Client: What are the two sequences?

Consultant: The target is immunodominant antigen B from Staphylococcus: MNRATKTIVATTVTFGTLFGVGTASGVSAQNSVAHAATTPYYSYHGYAGNDSSFLLNKQFMNGIKYNNVTFNGVKISNTSSGSGATFTKYDQTFNGDKNAKKTNVVQFKVKDQLTVKQLKGAYGSDLKKVRALGNNEAAYEYAPKSPGLSVSFDVNDNKVSEVTIMYGGAGGGG

The starting design is a 65-residue minibinder: MKIKLEEVEIKKKYRKKGVKKAIAYADLDNNILYIFEETEDGIQEFNYQFESKKELEKYIEKLEK

Co-folded model of the target and the binder:
């Protein structure tokens, strides 16, 4: 009986409002609670490459599987900038104009230690090695639906150096 | 449109490693639990869909214990 009930406007909820002022340092989240509420989603706010362990979470994988992933208010979807323009929020680069709320590609560098062993442990047989150039370079991909979202992991010396999340069909990679 | 959400406490023992703050909101009309987790560098936001209100209520009870 001690639970508080809040009525939230369907289009926006700022994360700082939900957690209070202490989250203002890196997050101005748009309300993802109000859209696609009946399907799995995943939304990330802030820097992704400094602590990349979220990539190993099943909730992230579910967001990919259901084509419902957002980074810093920009949703990855079947869309195109048409101009080749890019913009940056935090440490992620997006295709499109800086005011876009949708993109077809998000990319960021990994600065912490994320290994192929960890990826294989989390993704299992759903992780495919899609490129091998010698023993020091490889690419791995998680693409649970076609067409749909995919996650590519660029690897040097068994460590992830860069991640690309994009909308694309099977065999199309990019 | 407006969505009614009940705030749900997540006991510290149910927080993933590295999570500094966590909170959940329950949409009992649609059997959805929304979860927000703050780490040093970012905030993760995701949901769980339940088959029934009873299953959602059972899960909430667990998180609060």
């Amino acid at each position: 009986m001690n639970r508080a009930t809040k009525t939230i406007v369907a289009t926006t909820v700022t994360f700082g409002t939900l957690f209070g002022v202490g989250t203002a340092s890196g997050v101005s989240a748009q309300n993802s609670v109000a859209h696609a509420a009946t399907t799995p989603y995943y939304s990330y706010h802030g820097y992704a490459g400094n602590d990349s362990s979220f990539l190993l979470n099943k909730q992230f994988m579910n967001g990919i599987k259901y084509n419902n992933v957002t980074f810093n208010g920009v949703k990855i979807s079947n869309t195109s900038s048409g101009s080749g323009a890019t913009f940056t929020k935090y440490d992620q680069t997006f295709n499109g104009d800086k005011n876009a709320k949708k993109t077809n590609v998000v990319q960021f560098k990994v600065k912490d230690q994320l290994t192929v062993k960890q990826l294989k442990g989390a993704y299992g047989s759903d992780l495919k090695k899609v490129r091998a150039l010698g023993n020091n370079e490889a690419a791995y991909e998680y693409a649970p639906k076609s067409p749909g979202l995919s996650v590519s992991f660029d690897v040097n010396d068994n460590k992830v150096s860069e991640v690309t999340i994009m909308y694309g069909g099977a065999g199309g990679g990019g | 449109m407006k969505i009614k959400l009940e705030e749900v406490e997540i006991k510290k023992k149910y927080r993933k490693k590295g999570v500094k703050k966590a909170i959940a909101y329950a949409d009992l009309d649609n059997n959805i639990l929304y979860i927000f987790e703050e780490t040093e560098d970012g905030i993760q936001e995701f949901n769980y869909q339940f088959e029934s209100k009873k299953e959602l209520e059972k899960y909430i009870e667990k998180l609060e214990k």

Client: Where does it sit?

Consultant: The binder's fourth strand pairs with the target strand around S43 and H45, while its opening residues run along the target's N-terminal loop. Its second and third strands meet the target helix carrying F15, L18 and F19. All structures and outcomes here are predictions, with no experiment behind them. Each mutant is compared with the baseline, the best design so far.

Client: What about F36→K in the binder's third strand? The phenylalanine rests against target F15 and F19.

Consultant: The predicted effect is negative. Lysine finds no lasting partner and the binder shifts. A charged tip is probably a poor substitute for a ring among aromatic side chains.

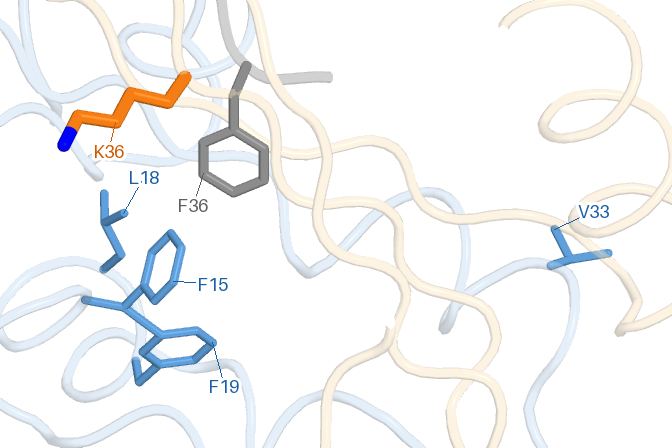
F36→K near target F15 and F19, with the old side chain gray, the new one orange and target residues blue. Dashes in these pictures mark polar contacts in a single prediction; only those that persist from model to model count as bonds in the text.

Client: And K2→E, G42→H and F46→Y together? K2 touches target T7. In the fourth strand, G42 grazes target Y44, H45 and G46, and F46 lies against target Y42 and Q59.

Consultant: The predicted effect is neutral, so the baseline stays. E2 touches target V9, H42 hydrogen-bonds to target Y44, and Y46 keeps the phenylalanine's partners. Binder Q44 loses target F54, so gains and losses may cancel.

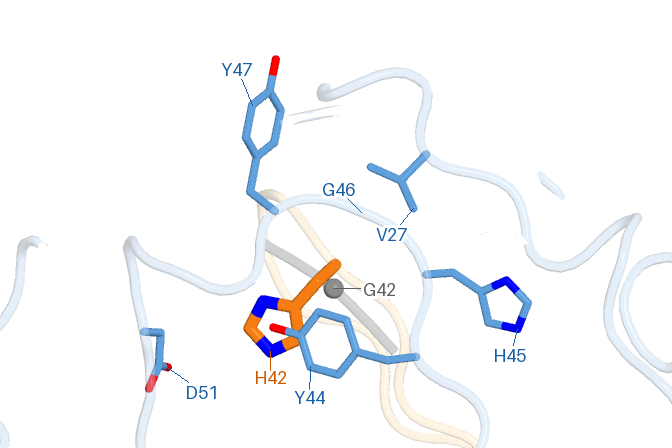
G42→H beside target Y44, G46 and D51.

Client: Take E7→V with V8→W in the first strand. E7 has a backbone bond to target A4 and a salt bridge to target K6; V8 just brushes target R3.

Consultant: Here the predicted effect is negative. V7 keeps only the backbone bond, and W8 reaches target M1 and R3. Binder F36 loses target F19, which may matter more than the tryptophan's gains, but the mutations can't be separated.

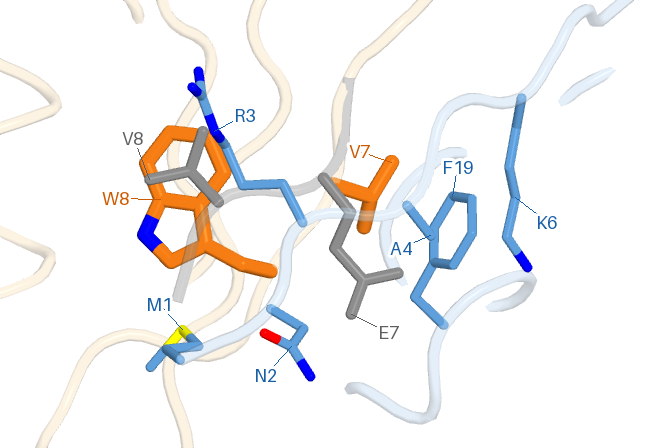
E7→V and V8→W near target M1, R3, A4 and K6.

Client: What of F36→Q with D41→E? F36 meets target F15 and F19, while D41, in a loop, bonds to target Y47 through the backbone and touches target N50.

Consultant: The predicted effect is strongly negative, and no reliable binding arrangement emerges. Another polar replacement for F36 is a plausible cause, though D41→E may contribute.

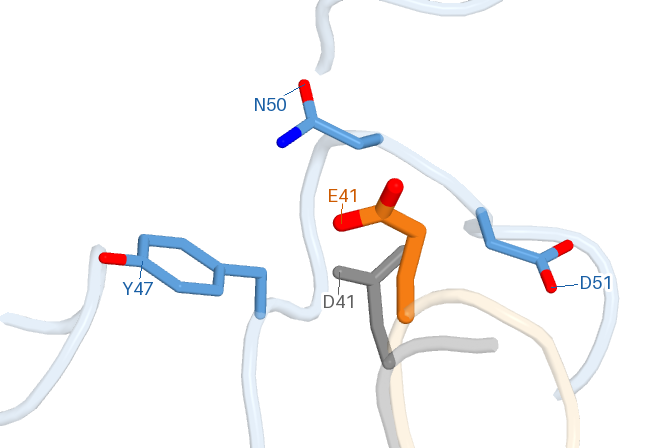
D41→E beside target Y47, N50 and D51.

Client: How about V8→I and E38→R? V8 hardly reaches target R3, and E38, in the third strand, leans on target F19.

Consultant: This pair has a positive predicted effect and becomes the baseline. I8 now packs against target R3, and R38 stays on target F19. Arginine's flat, positive end often suits an aromatic ring, but the extra bulk of isoleucine could also be responsible.

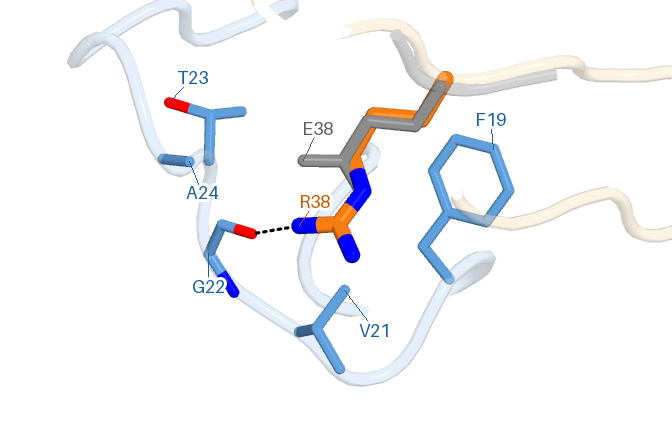
E38→R near target F19 and T23.

Client: Suppose we combine K2→V, G42→E and E45→D. K2 touches target T7, and G42 skims target Y44 to G46. E45, in the fourth strand, hydrogen-bonds to target Y41 and H45 and pairs with target S43.

Consultant: The predicted effect is large and negative. V2 touches target V9, and D45 keeps the hydrogen bonds but packs less. E42 lands near the like charge of target D51, and binder D41 loses its backbone bond to target Y47. Repulsion may be unsettling that loop, though the shorter D45 could share the blame.

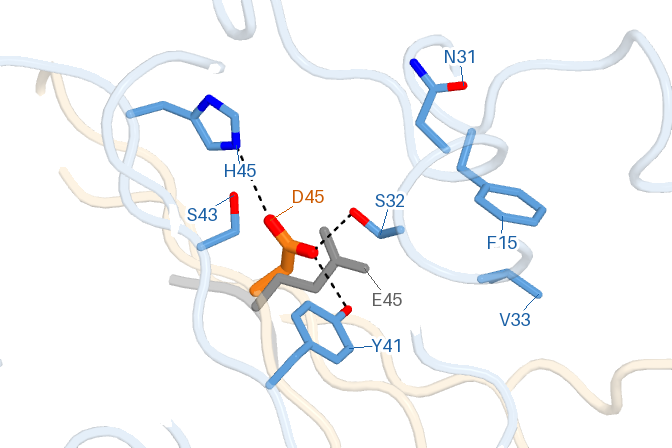
E45→D among target S32, Y41, S43 and H45.

Client: What happens with F36→L and E64→D? F36 sits on target F15 and F19; E64, in the binder's helix, forms a salt bridge with target R3.

Consultant: It comes out negative in the predictions. Both new residues keep those partners, yet binder Q44 loses its hydrogen bond to target Y42. Leucine may fill the aromatic patch less well than a ring, although the contacts don't settle it.

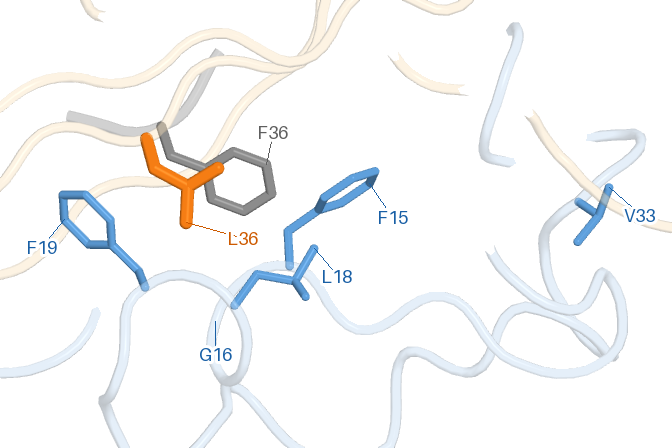
F36→L near target F15, L18 and F19.

Client: And N47→I alone? This fourth-strand asparagine hydrogen-bonds to the backbone of target T39 and Y41 and nestles against target P40 and Y41.

Consultant: That has a strongly negative predicted effect, with no trustworthy placement of the binder. Isoleucine's side chain cannot form hydrogen bonds, so it probably leaves the target's backbone groups without a partner.

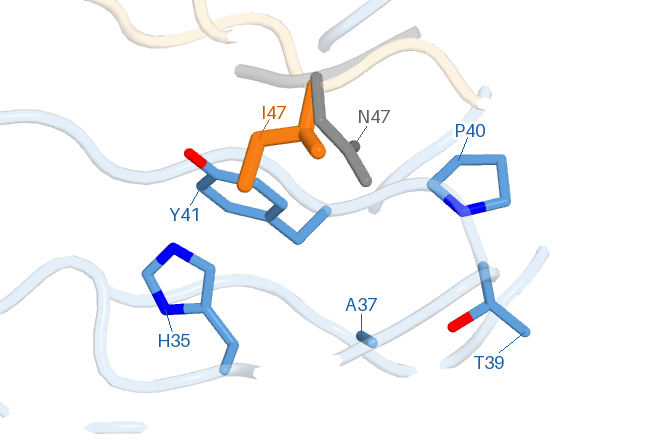
N47→I, laid onto the baseline's pose, beside target T39, P40 and Y41.

Client: What about T39→R? The binder's loop threonine only just reaches target D51.

Consultant: The predicted effect is positive, and R39 joins the baseline. It forms a salt bridge with target D51, hydrogen-bonds to target S53 and lies against target F54. This mutation stands alone, so the credit is its own; length and positive charge appear to suit this acidic spot beside a ring.

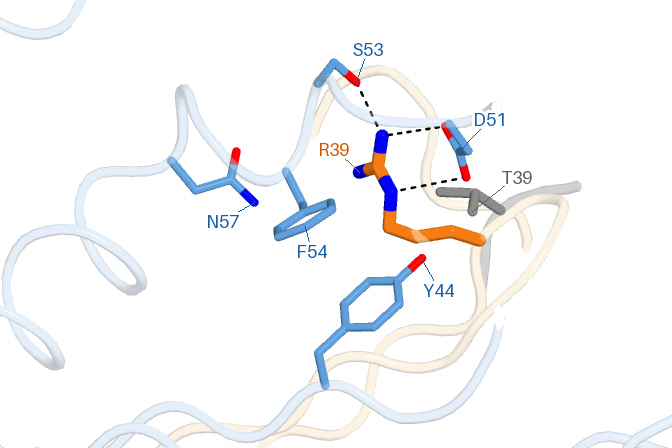
T39→R near target D51, S53 and F54.

Client: Consider L5→K, R39→L and N47→G. L5 has a backbone bond to target K6 and touches target I8 and V33. R39 holds target D51, S53 and F54, and N47 bonds to the backbone of target A37, T39 and Y41.

Consultant: Together their predicted effect is negative. The binder shifts, K5 has no stable contact, and L39 and G47 scarcely reach the target. Each mutation removes a chemical match, so any could contribute.

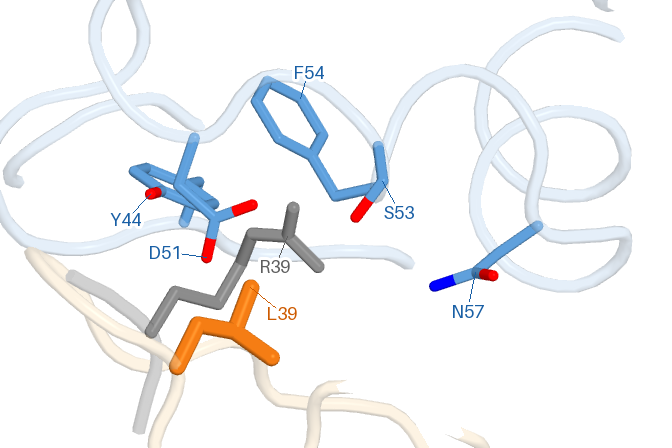
R39→L near target Y44, D51 and F54.

Client: And K21→R, F46→H and E64→K? K21, in the second strand, bonds to the backbone of target L18 and touches target F19. F46 meets target Y42 and Q59, and E64 touches target R3.

Consultant: The predicted effect is sharply negative, leaving no dependable model of the complex. Histidine may cover target Y42 less well than a six-membered ring, but the cause remains open.

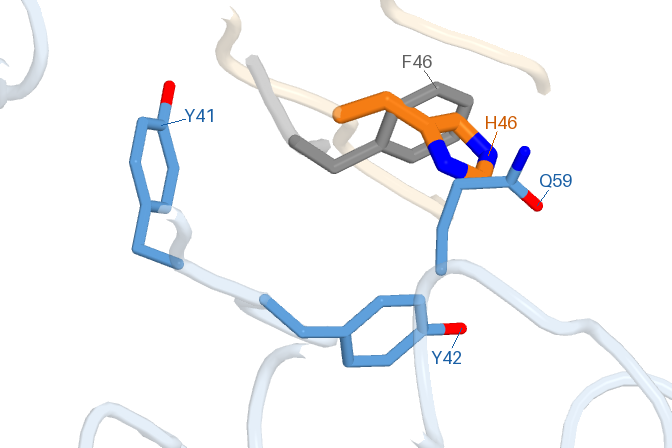
F46→H, placed on the baseline's pose, near target Y42 and Q59.

Client: How does E7→D fare with E45→A? E7 has its salt bridge to target K6, and E45 hydrogen-bonds to target S32, Y41 and H45.

Consultant: Again the predicted effect is strongly negative, and the binder's position is uncertain. Alanine cannot make glutamate's side-chain bonds, which makes E45→A the likelier cause, though it isn't isolated.

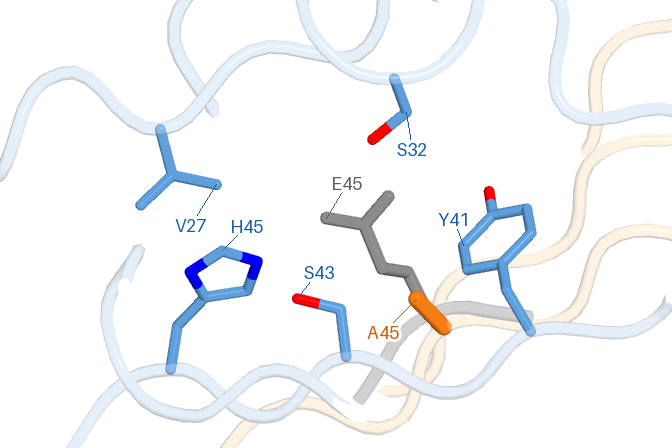
E45→A, overlaid on the baseline's pose, among target S32, Y41 and H45.

Client: What about A22→K and R39→H? A22, in the second strand, grazes target F19, while R39 engages target D51, S53 and F54.

Consultant: This mutant's predicted effect is negative. K22 makes no consistent contact, and H39 only brushes target D51. Histidine is shorter and mostly uncharged, so the lost salt bridge is a likely reason.

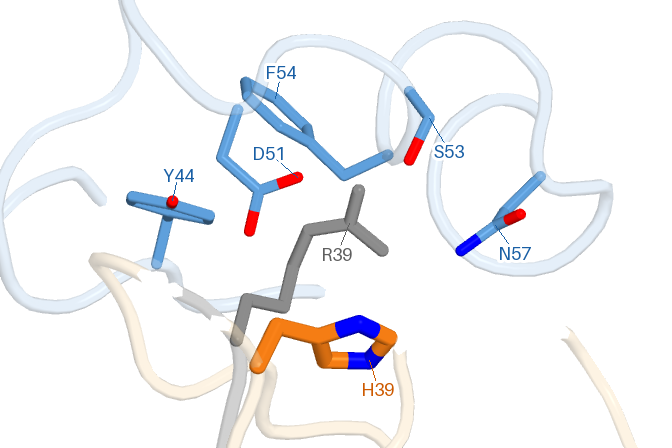
R39→H near target D51, S53 and F54.

Client: Take E7→K, I32→V and F46→Y. E7 pairs with the charge of target K6, third-strand I32 skims target A37 and T38, and F46 rests on target Y42 and Q59.

Consultant: The predicted effect is positive, so all three enter the baseline. V32 packs against target T38, Y46 keeps the same partners, and K7 has little contact, so that salt bridge seems dispensable. The binder's opening residues change register, with I3 now bonding to target A10 and L5 to target I8 through the backbone. That pairing may help, but no single mutation can claim it.

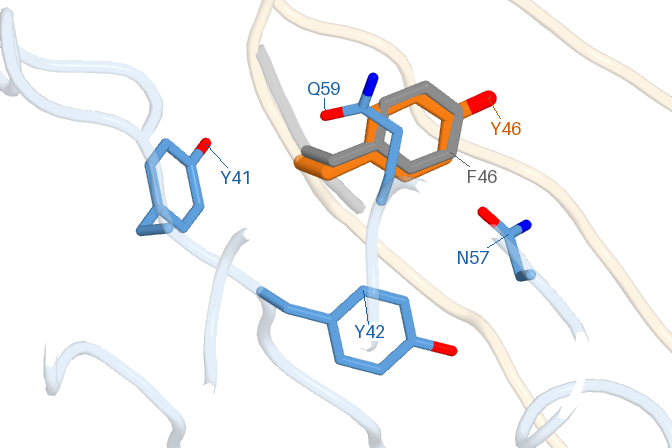
F46→Y beside target Y42 and Q59.

Client: And Y25→I, N47→P and E64→K? Y25, in the second strand, covers target I8, V13 and L18. N47 bonds to the backbone of target A37, T39 and Y41, and E64 touches target R3.

Consultant: The predictions show a large negative effect. The binder shifts: I25 keeps only target L18, P47 touches target Y41 and Q59 without hydrogen bonds, and K64 has no regular partner. Losing both hydrophobic cover and polar anchoring could explain it.

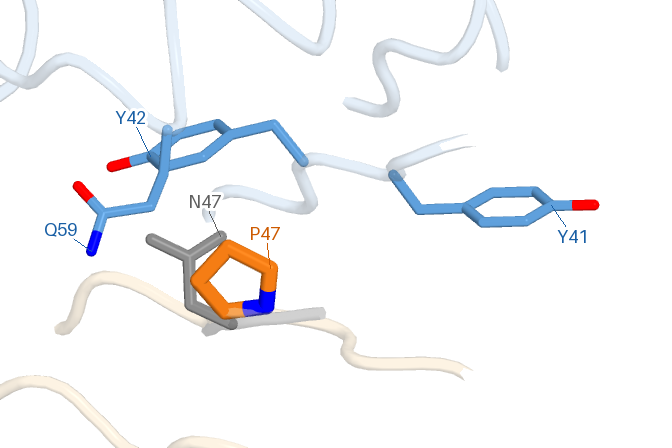
N47→P near target Y41, Y42 and Q59, with the old binder laid onto the new pose.

Client: What does N47→P do by itself, in place of the asparagine bonded to that target backbone?

Consultant: Its predicted effect is negative, though milder than the triple's. Proline still fits against target P40 and Y41 but makes none of the hydrogen bonds. Packing alone seems insufficient here.

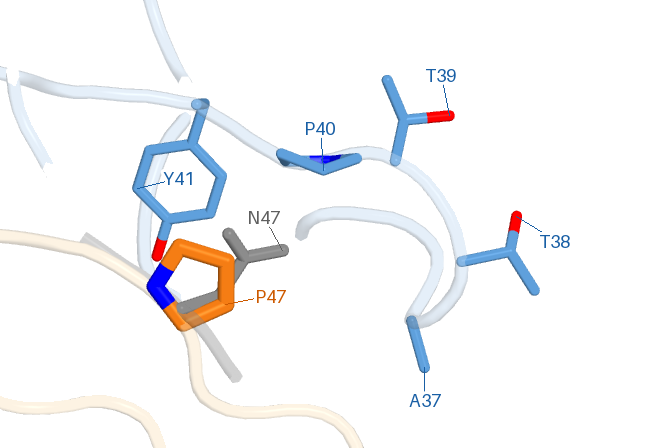
N47→P beside target A37, T39, P40 and Y41.

Client: How about E37→H with E45→Q? E37, in the third strand, brushes target F19 and N57; E45 hydrogen-bonds to target S32 and Y41.

Consultant: The predicted effect is heavily negative, with no convincing docked arrangement. Glutamine keeps the length but drops the charge. Position 45 may need both, though every mutation there comes with others.

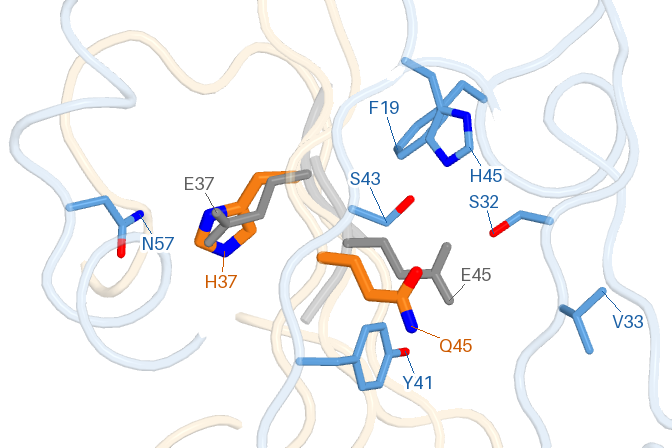
E37→H and E45→Q, set on the baseline's pose, near target F19, S32, Y41 and N57.

Client: And E64→K alone, where the glutamate touches target R3?

Consultant: The predicted effect is neutral, and the baseline keeps E64. Lysine makes no lasting contact, so this one appears to matter little. That points to the other mutations in the triples containing E64→K, including Y25→I as a likely addition to the cost of N47→P.

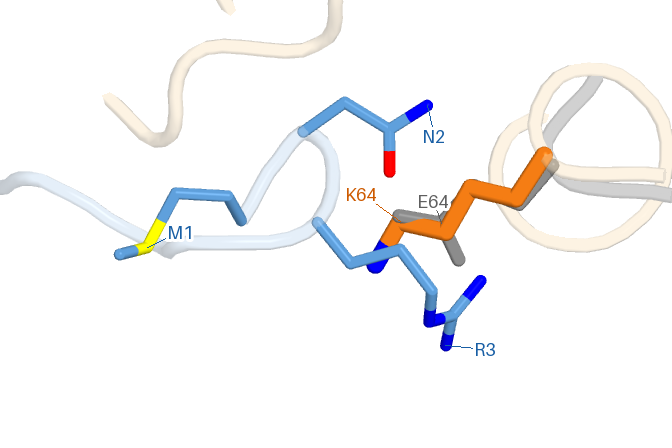
E64→K near target M1, N2 and R3.

Client: Which design is best overall?

Consultant: The one carrying E7→K, V8→I, I32→V, E38→R, T39→R and F46→Y. Its predicted interface is confident and far better than the starting one: MKIKLEKIEIKKKYRKKGVKKAIAYADLDNNVLYIFERREDGIQEYNYQFESKKELEKYIEKLEK

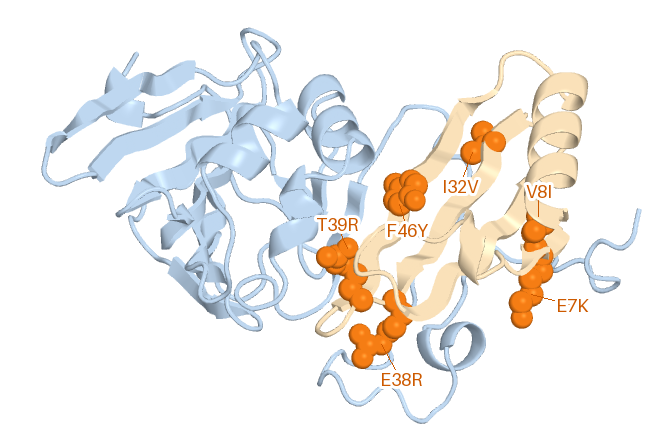
The final complex, with the target pale blue, the binder pale orange and side chains that differ from the start as orange spheres.

Client: So what does this target want from a binder?

Consultant: The predictions favor a strand paired with target S43 and H45, backed by hydrophobic cover for the target's F15, L18 and F19. Single mutations give the clearest support for phenylalanine at binder position 36, arginine at 39 to reach target D51, and asparagine at 47 to bond to the target's backbone. Combined mutations suggest glutamate at binder position 45, tyrosine at 25, and phenylalanine or tyrosine at 46 against target Y42.

They disfavor polar or smaller replacements for binder F36, shorter or uncharged ones for R39, and side chains that cannot hydrogen-bond at 47. Less certainly, they argue against altering binder E45 or placing an acid at 42 near target D51. The charges at binder positions 7 and 64 look freer to vary.